Student: The target is a DinB-like domain-containing protein: METQVSSEKLLVDAALKQWQTGVDRANKLFGGASHEVLEREVAPGKNRLIYLLGHLLAVSDTMYATLRLGERLHPEYDAMFLKSSDRAVTPIASAEELKAAWVVVHERLQVEMAKLSAAEWLERHASVSEEDFVKEPHRNRFAILLGRTNHLSYHLGQVVLTK

The starting binder is a nanobody: EVQLVESGGGLVQAGGSLRLSCAASGFTFSDYILGWYRQAPGKQRVVVASITRDGIAWYANSVKGRFTISRDNAKNTVYLQMNSLKPEDTAVYYCARYIFDDSGVLKSWGQGTQVTVSS

Backbone model:
């Protein structure tokens, strides 16, 4: 007889692997990118690669709050990379600052996400009250993980075309 | 060969201070971002501070205001000044070099230095 906990763990582990695969791909795409490459736009008049690096970093950092894992590591990047379009805030953090923060945010996020049990992945995320969650149980941590994985892959598709 | 050698650890009373040093060799020190990590018994190794090539520092919330990371490129050394130490700071402290290239992100590690904070 299969248990529901065993099936949930298998699904969560697969989703976590997909998230980490996206982070590993980002590491390769941005890690070797020079300052000149990072200043390029993905298409004329569109976001620069350095903005996408900061944007993906800031979105990942919000997951500490949204997944209810603990304090944000880099909340100061929201103004530059979430609440403003590319070039609207100057100066922005340097490529080197963003790369250092990228390592810190994603390695600690992996540690904190690994602490959650499969059942905890099905608990509400921070933007959903307990009352609303009773009616809308799909608004859970697991849904956030899937959405953030999609978002990461979406922008990495843009980045790969500029290389 | 690349080497990172930590020193300056030891036993200290809560509220005390220690200064950790990490001497680097085998690479062009000024070209790299450095970090200090710690590993408490039974826990995963976690970052406490990082510093860019030009000296921009970041600190984990648990140490902000108490720890200061710095680097001396002429001496190929990165430092961690630890003030107002708490028993929770007890750990093996490691320095690390971040490497960014086409393979992604890699780290070189030192051997570590023990810091023990007694209550």
């Amino acid at each position: 007889m299969e248990t529901q906990v065993s099936s949930e763990k298998l699904l969560v582990d697969a989703a976590l692997k997909q998230w980490q695969t996206g982070v590993d791909r980002a590491n390769k795409l941005f890690g070797g990118a020079s300052h000149e490459v990072l200043e390029r736009e993905v298409a004329p008049g569109k976001n620069r690669l350095i903005y996408l690096l900061g944007h993906l970093l800031a979105v990942s950092d919000t997951m500490y709050a949204t997944l209810r894992l603990g304090e944000r590591l880099h909340p100061e990047y929201d103004a530059m990379f979430l609440k403003s379009s590319d070039r609207a805030v100057t100066p922005i953090a340097s490529a080197e600052e963003l790369k250092a923060a990228w390592v810190v945010v994603h390695e600690r996020l992996q540690v904190e996400m690994a602490k959650l049990s499969a059942a905890e992945w099905l608990e509400r995320h921070a933007s959903v009250s307990e009352e609303d969650f009773v009616k809308e149980p799909h608004r859970n941590r697991f849904a956030i993980l899937l959405g953030r994985t999609n978002h990461l892959s979406y922008h990495l598709g843009q980045v790969v075309l500029t290389k | 060969e690349v080497q990172l050698v930590e020193s300056g650890g030891g036993l200290v009373q809560a509220g005390g201070s220690l200064r950790l040093s990490c001497a680097a060799s085998g690479f062009t020190f000024s070209d790299y971002i450095l970090g200090w990590y710690r590993q408490a018994p039974g826990k995963q190794r976690v970052v406490v501070a990082s510093i860019t090539r030009d000296g921009i520092a970041w600190y984990a919330n648990s140490v902000k205001g108490r720890f200061t990371i710095s680097r001396d490129n002429a001496k190929n050394t990165v430092y961690l000044q630890m003030n107002s130490l708490k028993p929770e700071d007890t750990a093996v402290y490691y320095c690390a070099r971040y490497i960014f290239d086409d393979s992604g992100v890699l780290k070189s590690w030192g051997q570590g230095t023990q810091v023990t904070v007694s209550s």

Where do they meet?

Tutor: Mostly along the target helix spanning E96 to V111, against which the nanobody lays its three CDR loops and part of its framework. CDR2 also reaches target loop residues L73 and H74, while CDR3 reaches a helical stretch from N27 to G32. Numbering is sequential along each chain, not an antibody scheme. All structures and binding changes here are computed predictions, not observations.

Student: In the first trial, is W58Y/V105L a stronger or weaker binder than the start?

Tutor: Stronger, by prediction, so W58->Y/V105->L becomes the current lead. In CDR2, W58 hydrogen-bonds to target H74 and the L73 backbone and touches V104. Tyrosine still touches H74 but settles against target E97, A100 and A101, hydrogen-bonding to Y77 and the E97 backbone. In CDR3, L105 keeps target V103 and loses N27. Binder V47 and A60 gain contact with target R108, binder S50 bonds to the A100 backbone, and binder N61 loses a bond to E71. The smaller ring may seat the helix better, but neither substitution is tested alone.

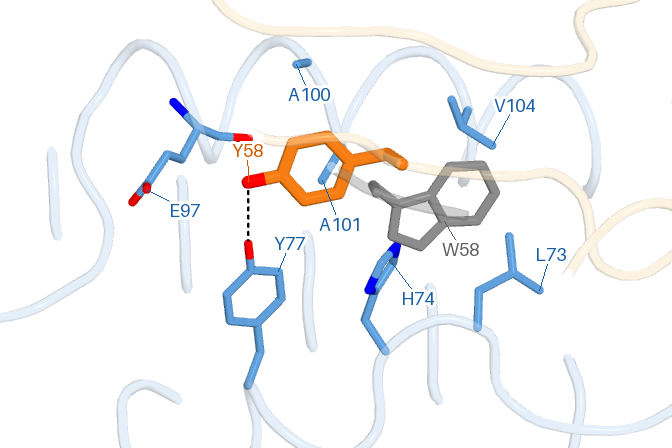
W58->Y near target H74, Y77, E97 and A100, with the old side chain gray, the new one orange and target residues blue. Here and below, any dashes link polar atoms that lie close in one sampled model; the text follows the consensus of the predictions, so the two can differ.

Student: Would I regret ordering F100->M?

Tutor: Probably; predicted binding gets much worse. F100 in CDR3 rests against target G31, K99 and V103. The methionine variant cannot be placed reliably, perhaps because a flexible chain replaces a flat ring bridging two helices.

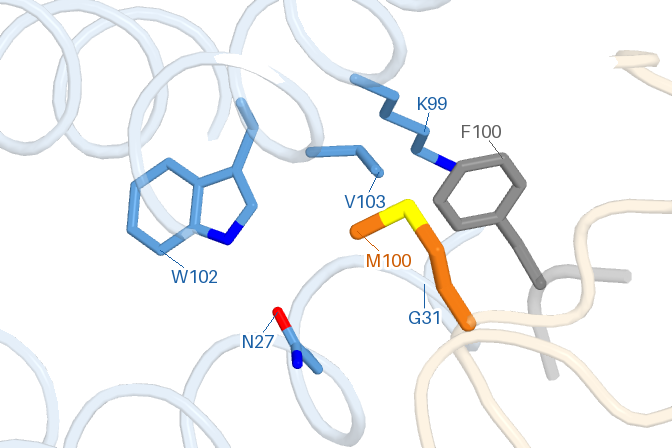
F100->M near target G31, K99 and V103.

Student: What is the expected outcome of F100->L?

Tutor: Likely severely impaired relative to the current lead. No dependable model shows leucine taking over the contacts with target G31, K99 and V103. Hydrophobicity alone seems insufficient, suggesting that the ring's size and shape matter.

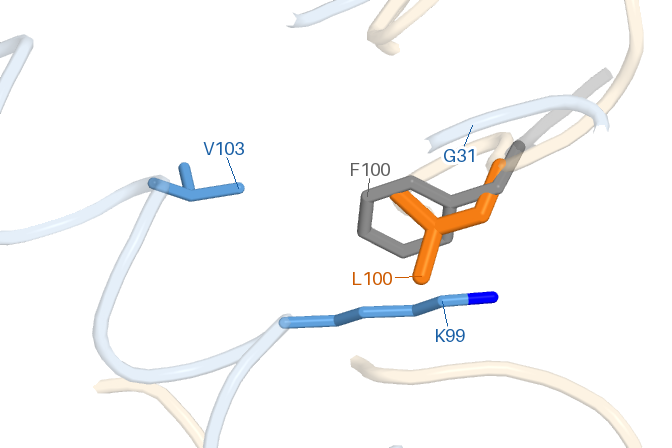
F100->L beside target G31, K99 and V103.

Student: Would one anticipate weaker binding from Y58->H/D101->Y?

Tutor: Yes, much weaker binding is predicted. Histidine keeps most of tyrosine's contacts and bonds to target H74, but loses Y77. In CDR3, D101's backbone bond to target G32 gives way to a glancing contact. Binder S50 and T52 also lose their links to target A100 and E97, respectively. Either substitution could be responsible.

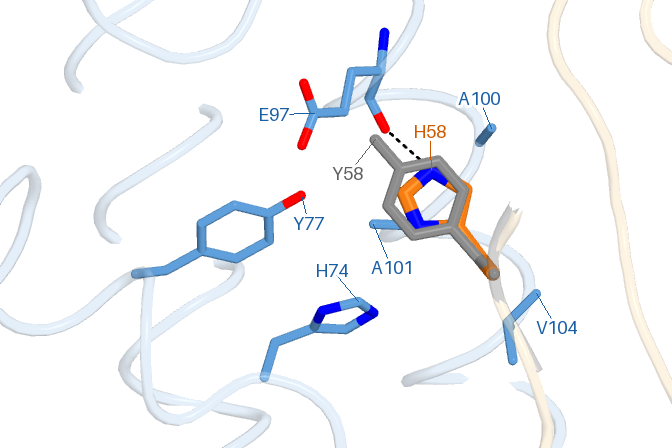
Y58->H among target H74, Y77, E97 and V104.

Student: If we make T52->H, do we lose affinity?

Tutor: Yes, predicted affinity falls sharply. T52 in CDR2 nestles against target E96 and E97. An imidazole ring may be too bulky there, though the variant's placement is too uncertain to confirm it.

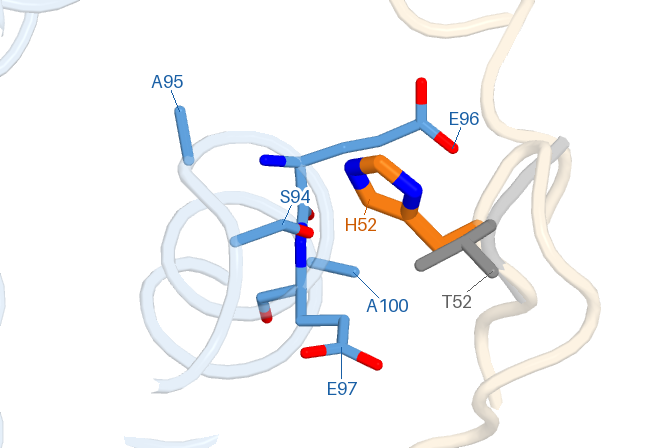
T52->H overlaid on the earlier design's pose, near target E96, E97 and A100.

Student: Should I33->V/I56->R be avoided?

Tutor: Yes, modelled binding drops steeply. I33 in CDR1 touches target E96 and A100, and I56 in CDR2 lies against E97. Valine shortens one contact surface, while arginine trades the other for a long, charged chain. A salt bridge is conceivable, but no credible complex emerges, and the two effects cannot be separated.

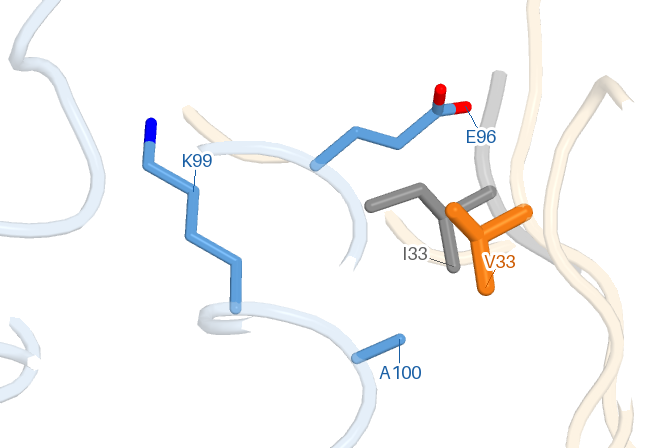
I33->V near target E96, K99 and A100.

Student: Which better describes Y58->W/G104->Y: stronger than the current lead, or weaker?

Tutor: Far weaker in the prediction, with no reliable binding arrangement. It removes the tyrosine lying against target E97, A100 and A101, and adds a large ring in CDR3 where G104 only grazes target N27 and K28. The start accommodates W58, so I suspect position 104, without proof.

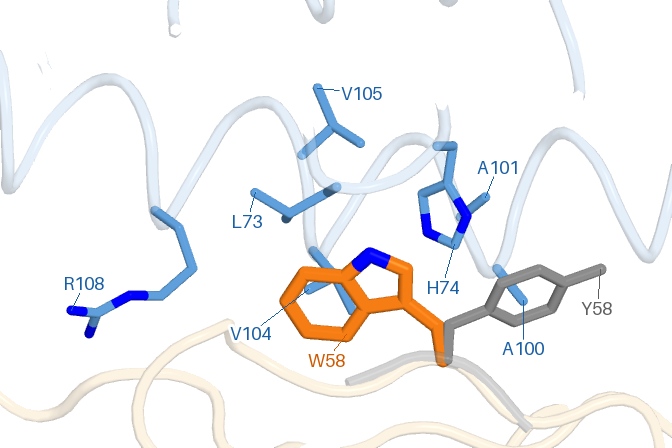
Y58->W overlaid on the earlier design's pose, near target L73, H74 and V104.

Student: Is R53->S something I'd regret ordering?

Tutor: No, it improves predicted binding and joins the current lead. R53 in CDR2 lies against target E96, forming a salt bridge and a backbone hydrogen bond. Serine keeps the backbone bond and replaces the bridge with a hydrogen bond of its own. A short side chain may cost less to hold still than a flexible arginine.

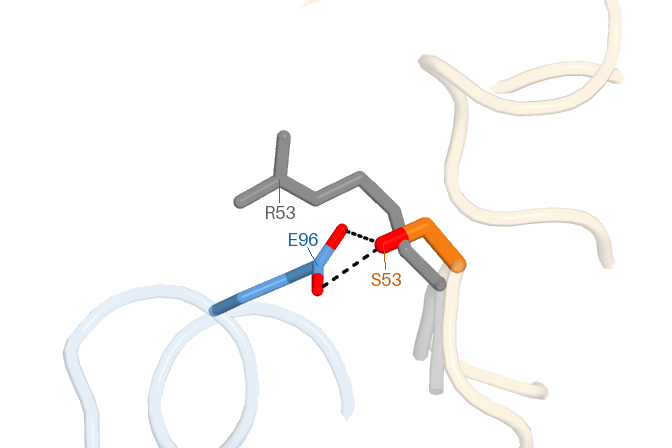
R53->S beside target E96.

Student: What should I expect from F100->T/D101->T?

Tutor: Binding is likely greatly impaired relative to the current lead. F100's packing against target G31, K99 and V103 and D101's backbone bond to G32 have no trustworthy counterparts in the variant. Given the other trials at position 100, losing the ring could suffice; the effect of D101->T is unknown.

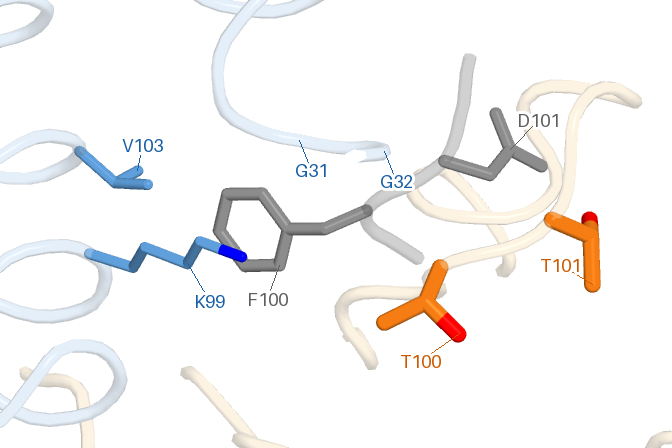
F100->T/D101->T overlaid on the earlier design's pose, near target G31, G32, K99 and V103.

Student: Would G104->N be expected to bind less well?

Tutor: Yes, far weaker binding is anticipated. Glycine only brushes target N27 and K28, and the variant's position is unresolved, so contacts don't explain this. The loop may need a backbone shape that glycine adopts easily.

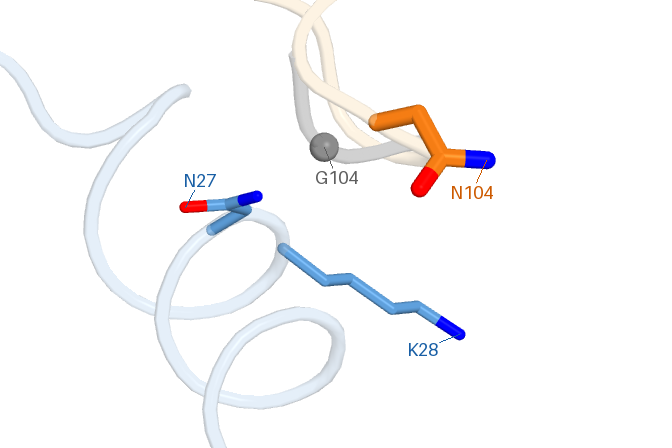
G104->N near target N27 and K28.

Student: Does G104->Q cost us affinity?

Tutor: Yes, computed affinity falls a long way. Glutamine is longer and could in principle hydrogen-bond to target N27 or K28, which glycine merely skims, but no convincing complex supports that. There may be no room for it.

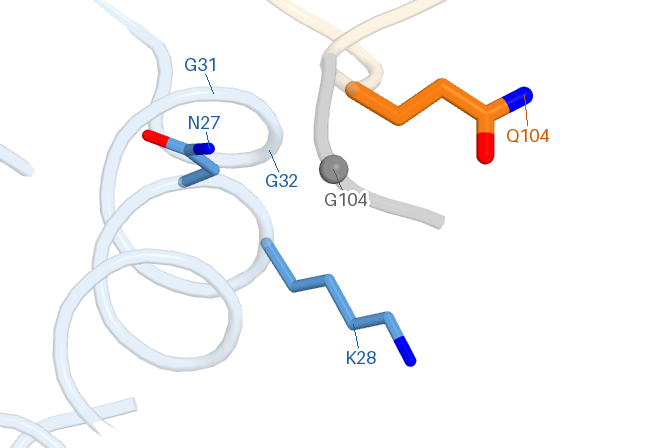
G104->Q near target N27, K28, G31 and G32.

Student: Should we steer clear of G104->A/L105->V?

Tutor: Yes, predicted binding drops heavily, and the docking is uncertain. In the current lead, L105 touches target N27 and V103, as valine does in the start. That casts suspicion on even a methyl group at binder position 104, although reverting to valine may contribute.

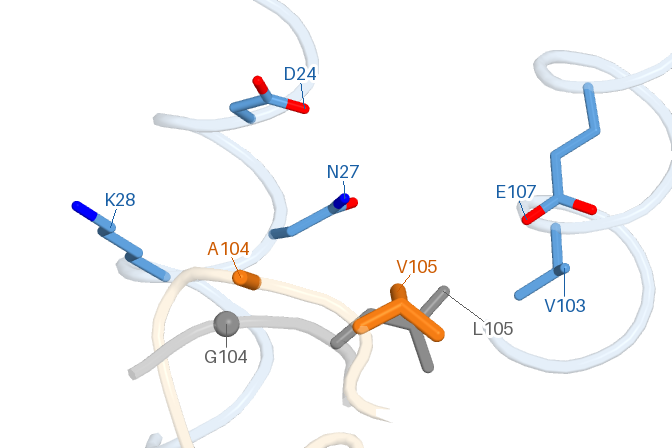
G104->A/L105->V overlaid on the earlier design's pose, near target N27, K28 and V103.

Student: Is G104->T a stronger or weaker binder than the current lead?

Tutor: A much weaker one, as modelled, with no clear placement. Threonine branches close to the backbone, so it could strain the loop or crowd target N27 and K28 where glycine slips past.

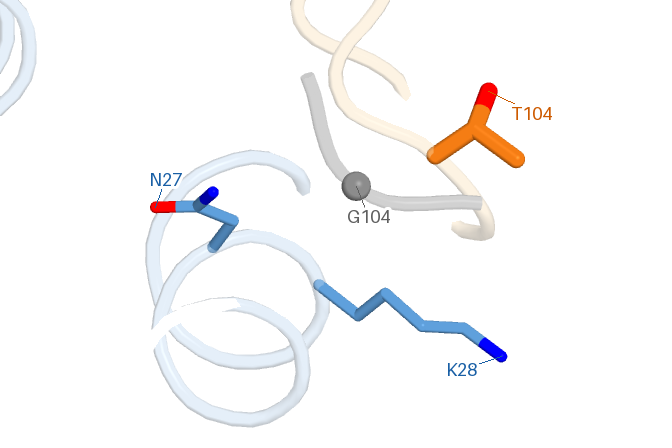
G104->T beside target N27 and K28.

Student: Would I regret choosing S53->F/G104->S?

Tutor: Probably; expected binding is far worse, and the new contacts cannot be read reliably. Phenylalanine cannot make serine's side-chain hydrogen bond to target E96, and the glycine facing N27 and K28 is lost again. Either could account for the drop.

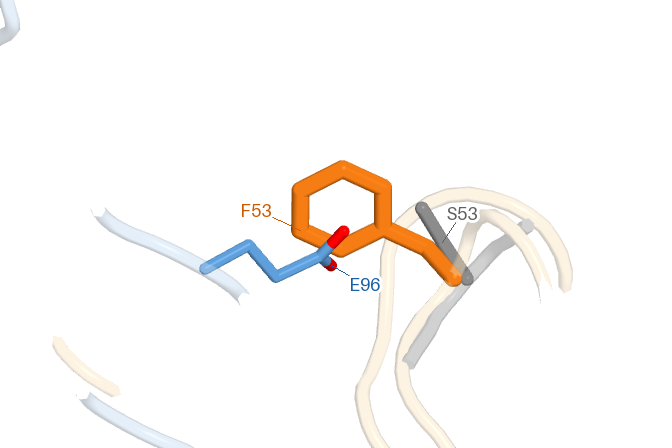
S53->F overlaid on the earlier design's pose, beside target E96.

Student: What is the predicted outcome of Y58->E?

Tutor: Likely impaired relative to the current lead. Glutamate bonds to target H74 and touches A100, A101 and V104, but loses tyrosine's packing against H74 and E97 and its bond to the E97 backbone. Binder S50 and T52 lose their links to target A100 and E97, as in the histidine variant. A negative charge near E97 may also hurt.

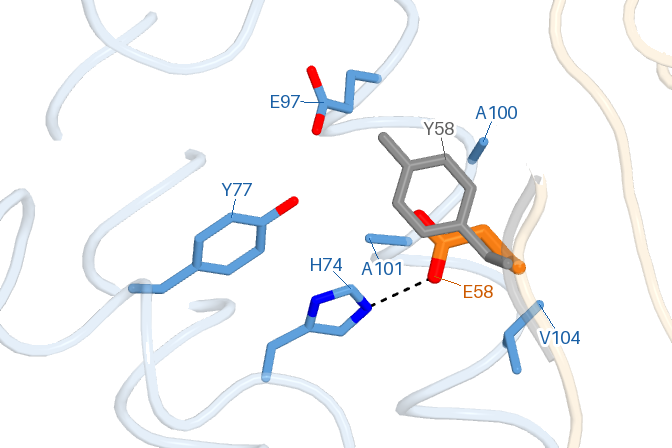
Y58->E among target H74, E97, A100, A101 and V104.

Student: Which design ranks highest overall?

Tutor: The one carrying R53->S/W58->Y/V105->L, predicted to bind far better than the start: EVQLVESGGGLVQAGGSLRLSCAASGFTFSDYILGWYRQAPGKQRVVVASITSDGIAYYANSVKGRFTISRDNAKNTVYLQMNSLKPEDTAVYYCARYIFDDSGLLKSWGQGTQVTVSS

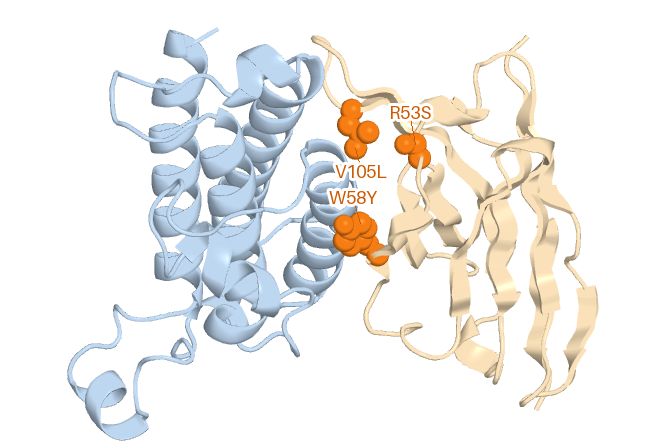
The whole final complex, with the target pale blue, the binder pale orange and the side chains that differ from the start as orange spheres.

Student: What does this target want from a binder?

Tutor: The predictions favor two aromatic anchors: binder Y58 against target H74, E97, A100 and A101, and binder F100 across G31, K99 and V103. They also favor compact polar residues, T52 and S53, beside target E96, and glycine at binder position 104. L105 covers target N27 and V103, though its own benefit is never isolated.

In support, binder I33 and I56 cover the helix around target E96 to A100, binder V47 and Y98 meet V104 and V103, and binder Y37 and K107 form a hydrogen bond and a salt bridge with E107. None of these is varied alone.

The predictions argue against trading F100's ring for a nonaromatic chain, putting histidine at 52 or glutamate at 58, and replacing G104, however little that glycine touches the target.